Target, a cupin type-2 domain-containing protein from Ensifer: MPHDNEAWVTHASTVQFDQPIEGRWQSHDLLEFNGNKVRYRIMQDAEAGWHVHDGSDEFFIVLSGELEIDVREGGSEGIVTRYTLQSGDMIAVHPNTEHRARCRGRVTLLVMDAIGHLG

Starting design, a 90-residue minibinder: VSREVVLSAVRILSRADERIRARLRPIYENFLGLARNGGKIDPEDASGFGENLRDAALEVADPSEAAEAEQFADFSSADLAEFFRLFFSQ

The target site combines strand residues, including Trp25, Ser27, Arg39 and Arg41, with loops bearing Glu22 to Arg24 and Ala46 to His53. The binder faces it with helices 2 and 3 and the loop between them. All structures and binding effects here are computed, and none has been measured. Each variant is compared with the parent sequence, the best design up to that point.

## Variant 1

What does P43L do at the start of binder helix 3?

Prediction: It is strongly deleterious. Pro43 rests against target Leu118 and Gly119, but with leucine the model cannot place the binder reliably. A branched hydrophobic side chain may fit poorly here.

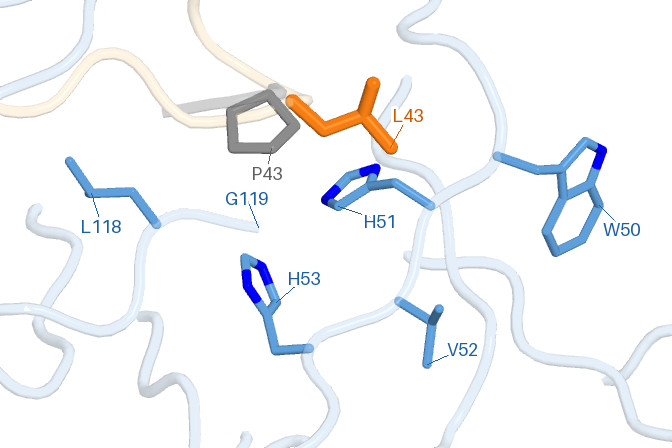
P43L laid onto the parent's pose, with the old side chain gray, the new one orange, and target residues including His51, Leu118 and Gly119 blue. In every panel, a dashed line is a polar contact in that particular model; the text counts only contacts that most of the models share.

## Variant 2

How does I27L, in binder helix 2, fare?

Prediction: Computed binding goes down. Ile27 grazes target Glu22, while leucine makes no lasting contact. Binder Pro26 also loses target Glu22, and binder Pro43 loses target Leu118, suggesting that the change in shape unsettles the fit.

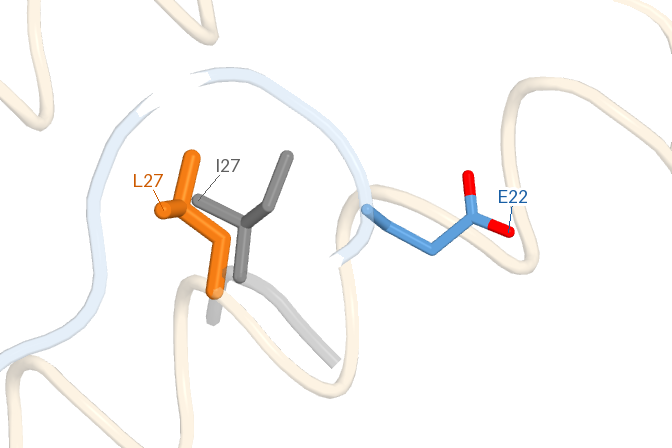
I27L beside target Glu22.

## Variant 3

What follows from E44V in binder helix 3?

Prediction: The variant is a poorer predicted binder. Valine keeps target Trp25 and His51 but gives up Glu44's contact with target Phe60 and salt bridge to target Arg41. Binder Ser47 loses target Ala48 and Gly49, and binder Asp42 switches from target Arg41 to Arg39. Valine may be too short and branched.

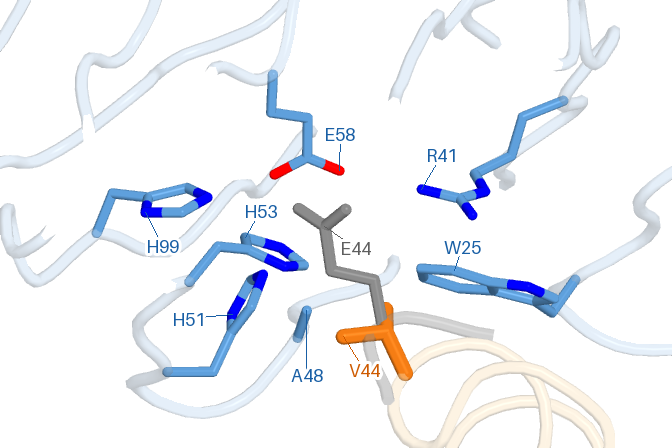
E44V with target Trp25, Arg41 and His51.

## Variant 4

And E44Y at the same binder position?

Prediction: It is disfavored by the calculation. Tyrosine gives up the salt bridge to target Arg41 but reaches further, hydrogen bonding to target His99 and the Ala101 backbone. The wider contacts do not explain the decline, though a rigid ring may be hard to accommodate.

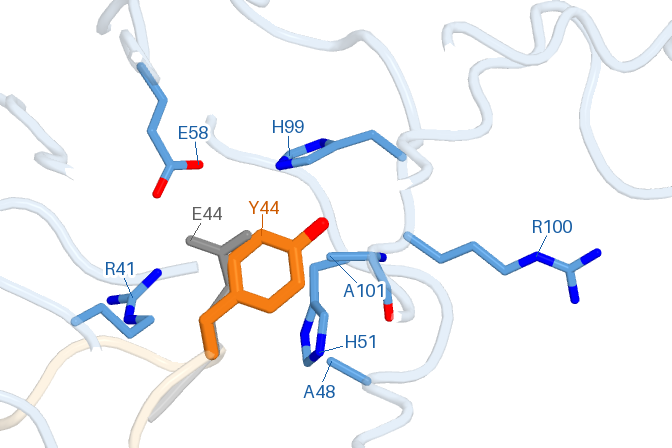
E44Y with target Arg41, His99 and Ala101.

## Variant 5

How does binder helix 3 respond to D45L?

Prediction: Computed binding falls sharply. Asp45 hydrogen bonds to target Trp25 and Ser27 and forms salt bridges with target Arg39 and Arg41. Leucine can do neither, which probably explains why no dependable binding mode emerges.

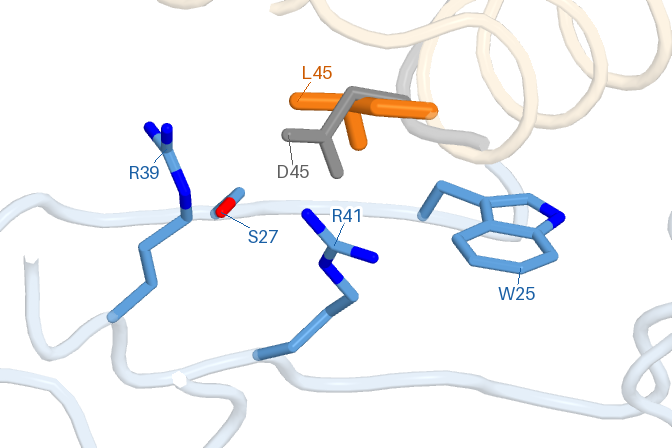
D45L with target Trp25, Ser27, Arg39 and Arg41.

## Variant 6

What about D45I in the binder?

Prediction: This too is strongly deleterious, leaving the binder's placement uncertain. Isoleucine branches differently from leucine but likewise offers the two target arginines no charge partner.

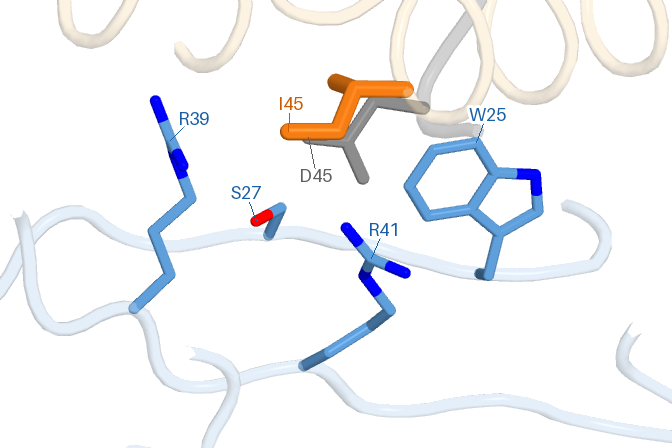
D45I with target Trp25, Ser27, Arg39 and Arg41.

## Variant 7

What is the effect of F49W in binder helix 3?

Prediction: The variant is predicted to bind much more weakly. Either ring only brushes target Trp25, and binder Pro43 loses target Leu118. These small changes do not account for so large a drop, and the bigger ring may disturb the binder's own packing.

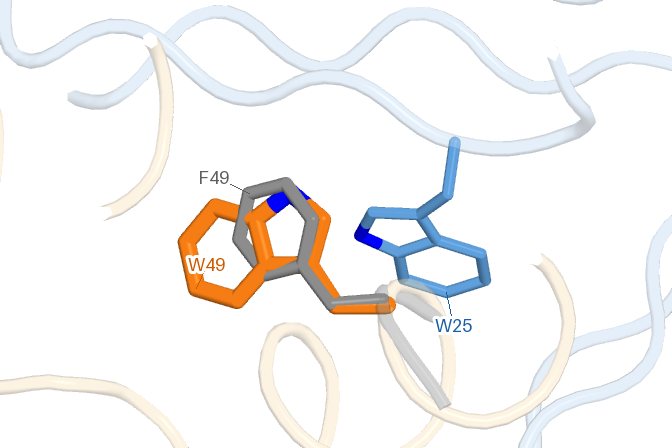
F49W beside target Trp25.

## Variant 8

How does D42Q/G48Q, in the binder's loop and helix 3, compare?

Prediction: The pair is heavily disfavored, and the model finds no convincing complex. Asp42 forms a salt bridge with target Arg41, though near the acidic target Glu58 and Asp113, while Gly48 lightly touches target Trp25. Lost charge, added bulk or both could be responsible.

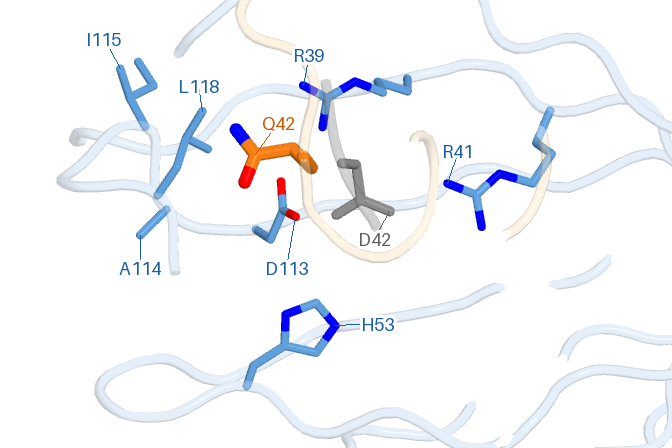
D42Q with target Arg39, Arg41 and Asp113.

## Variant 9

What does I27F do in binder helix 2?

Prediction: It is predicted to be beneficial. Where isoleucine only skims target Glu22, phenylalanine lies against both Glu22 and Gly23, and binder Arg23 gains a salt bridge to that glutamate. A flat ring plausibly covers this loop better than isoleucine or leucine. I27F joins the parent sequence.

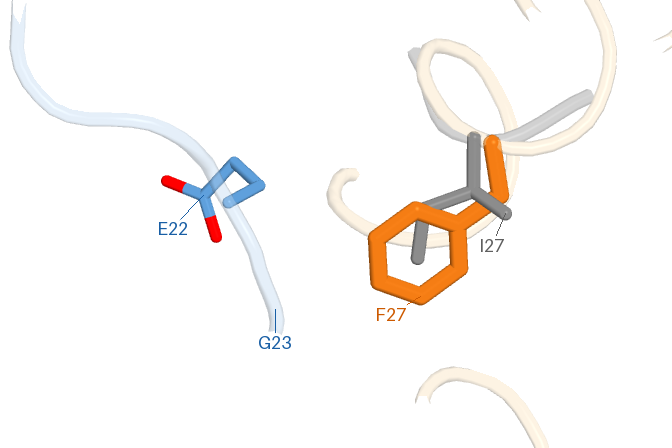
I27F with target Glu22 and Gly23.

## Variant 10

How does E51M, in binder helix 3, fare?

Prediction: Computed binding goes up. Binder Glu51 touches target Arg24 and Glu47 and hydrogen bonds to the latter's backbone. Methionine gives up that bond but keeps both contacts and adds target Trp25 and Ala46. A flexible nonpolar chain seems to suit this surface, and it removes an acid from beside target Glu47. E51M is carried forward.

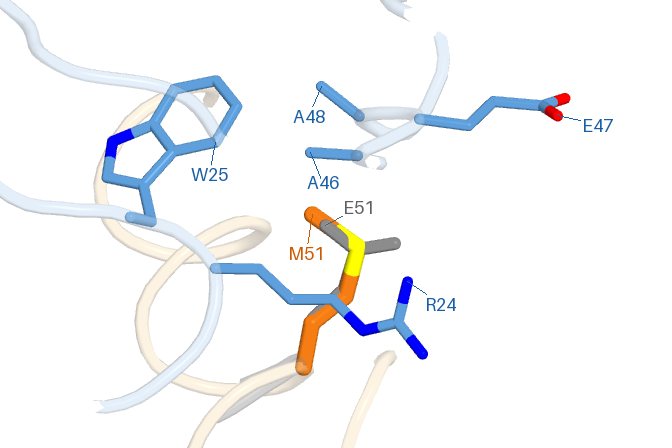
E51M with target Arg24, Trp25, Ala46 and Glu47.

## Variant 11

What happens with R23K/P43Q, in binder helices 2 and 3?

Prediction: The pair is predicted to be neutral. Lysine loses Arg23's salt bridge and scarcely reaches target Glu22. Gln43 keeps proline's contacts with target His51 and Gly119 but not Leu118. Neither edit is kept.

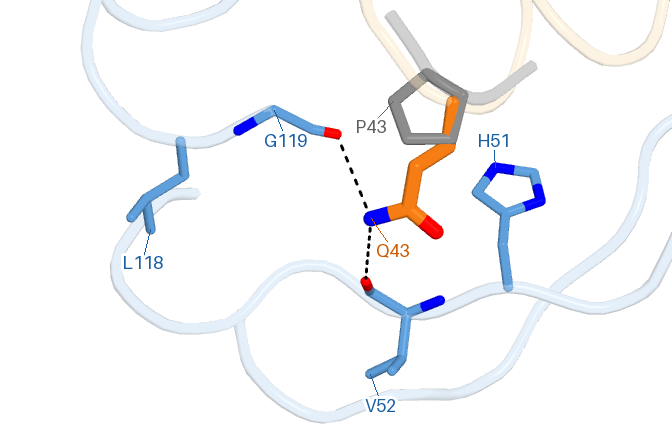
P43Q with target His51, Leu118 and Gly119.

## Variant 12

What does D45M do to the binder?

Prediction: It makes a far poorer predicted binder, with no reliable placement. Methionine is flexible but cannot replace aspartate's bonds to target Trp25, Ser27, Arg39 and Arg41, so branching alone is unlikely to explain the leucine and isoleucine results.

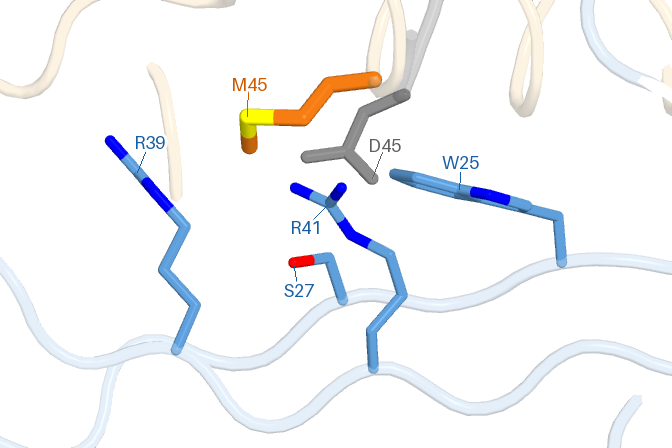
D45M with target Trp25, Ser27, Arg39 and Arg41.

## Variant 13

How does the binder fare with P43Q alone?

Prediction: Computed binding is essentially unchanged. Glutamine trades target Leu118 for a hydrogen bond to the target Gly119 backbone, and binder Glu44 gains one to target His51. The match with variant 11 suggests that binder Arg23's salt bridge adds little. The parent sequence stands.

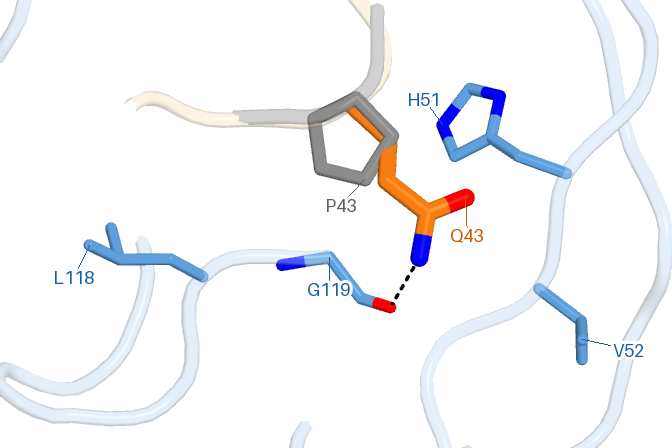
P43Q with target His51, Val52, Leu118 and Gly119.

## Variant 14

What follows from N30G/R54K, in binder helices 2 and 3?

Prediction: The variant is predicted to bind more weakly. Glycine loses Asn30's contact with target Gln26 and hydrogen bond to the target Ser27 backbone. Lys54 makes no lasting contact, whereas Arg54 sits near the like-charged target Arg24. Binder Ser47 also loses its bond to target Gly49. Removing Asn30 is a plausible cause, but neither edit is tested alone.

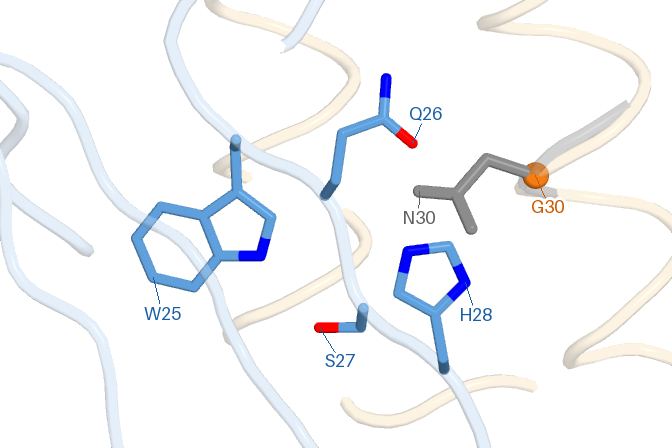
N30G with target Gln26, Ser27 and His28.

## Variant 15

How does D45E/G48F, in binder helix 3, compare?

Prediction: It is strongly deleterious, and no trustworthy complex forms in the model. Glutamate keeps the charge that pairs with target Arg39 and Arg41 but is longer, while phenylalanine adds a ring beside target Trp25. Either could spoil a close fit.

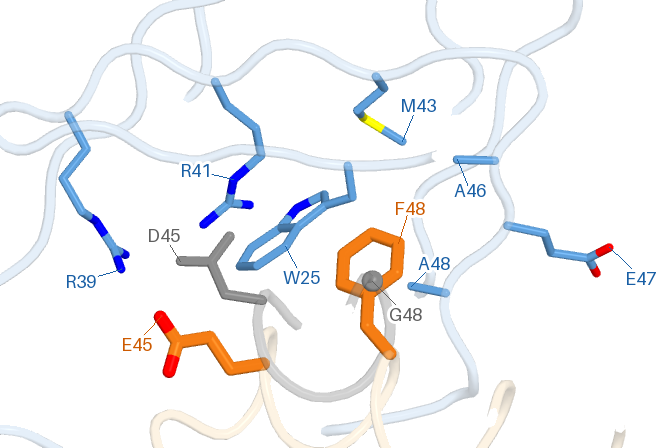
D45E/G48F with target Trp25, Arg39 and Arg41.

## Variant 16

What is the effect of L34H in binder helix 2?

Prediction: Computed binding drops steeply. Histidine keeps leucine's contacts with target Ser27 and His28 and adds hydrogen bonds to target Ser27 and Asp29, while binder Phe49 settles against target Trp25. These gains leave the drop unexplained, although burying a polar ring may cost more than its bonds repay.

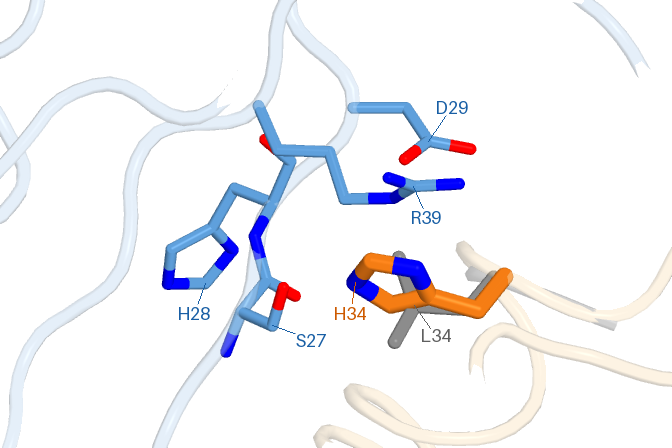
L34H with target Ser27, His28 and Asp29.

## Variant 17

What does V6I/E44M do, in binder helices 1 and 3?

Prediction: The pair is about neutral. Neither residue at position 6 has a steady target contact. Met44 loses the salt bridge to target Arg41 but packs more widely, adding target Ala48, Phe60, Arg100 and Ala101. Position 44 therefore seems to accept a long, flexible chain even without charge. Neither edit is retained.

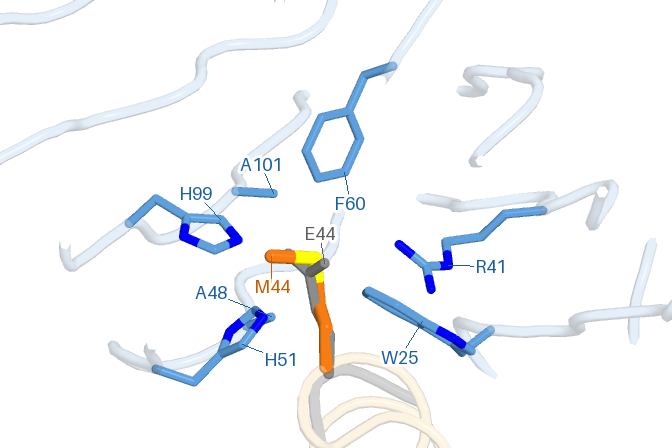
E44M with target Trp25, Arg41, Phe60 and Ala101.

## Variant 18

How does P43S/S47E, in binder helix 3, fare?

Prediction: It is favored by the calculation. Ser43 exchanges proline's packing for a hydrogen bond to target His51. Binder Glu47 keeps serine's contact with target Ala48 and bond to the target Gly49 backbone, and also bonds to that histidine.

Binder Glu44 swaps its salt bridge to target Arg41 for hydrogen bonds to target His53 and His99, and binder Met51 shifts from target Glu47 to Ala48. This polar network around the histidines may explain the gain, though neither edit can be credited alone. Both are kept.

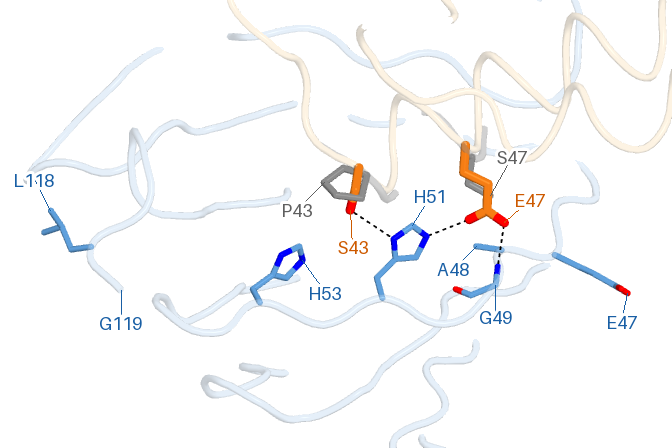
P43S/S47E with target Ala48, Gly49, His51 and His53.

## The final design

The best design overall carries I27F/P43S/S47E/E51M. It is a far better predicted binder than the start, and its interface is modelled with confidence.

Final sequence: VSREVVLSAVRILSRADERIRARLRPFYENFLGLARNGGKIDSEDAEGFGMNLRDAALEVADPSEAAEAEQFADFSSADLAEFFRLFFSQ

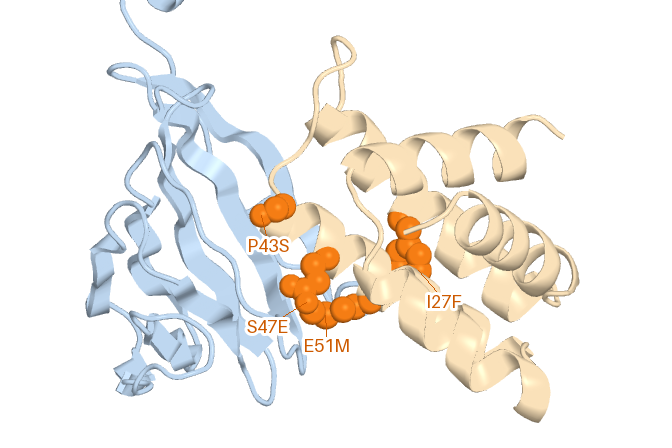
The final complex, with the target pale blue, the binder pale orange and side chains that differ from the start as orange spheres.

## What this target wants

The predictions favor aspartate at binder position 45, facing target Trp25, Ser27, Arg39 and Arg41. Every hydrophobic replacement tried there is strongly disfavored. Around it, they favor a flat ring at binder position 27 over target Glu22 and Gly23, methionine at 51 against target Arg24 and Trp25, and leucine at 34 against target Ser27 and His28.

Near the target's histidines, the calculation favors binder Ser43 and Glu47 together, with a long, flexible side chain at 44. Binder Asn30, Asp42 and Gly48 appear worth keeping, though they are changed only in paired edits. Binder Asn52 and Asp55 hold the target's Gly23 to Trp25 stretch but are untested.

The predictions argue against leucine at binder positions 27 and 43, valine or tyrosine at 44, tryptophan at 49 and histidine at 34. As Tyr44 and His34 show, extra contacts alone do not ensure tighter predicted binding.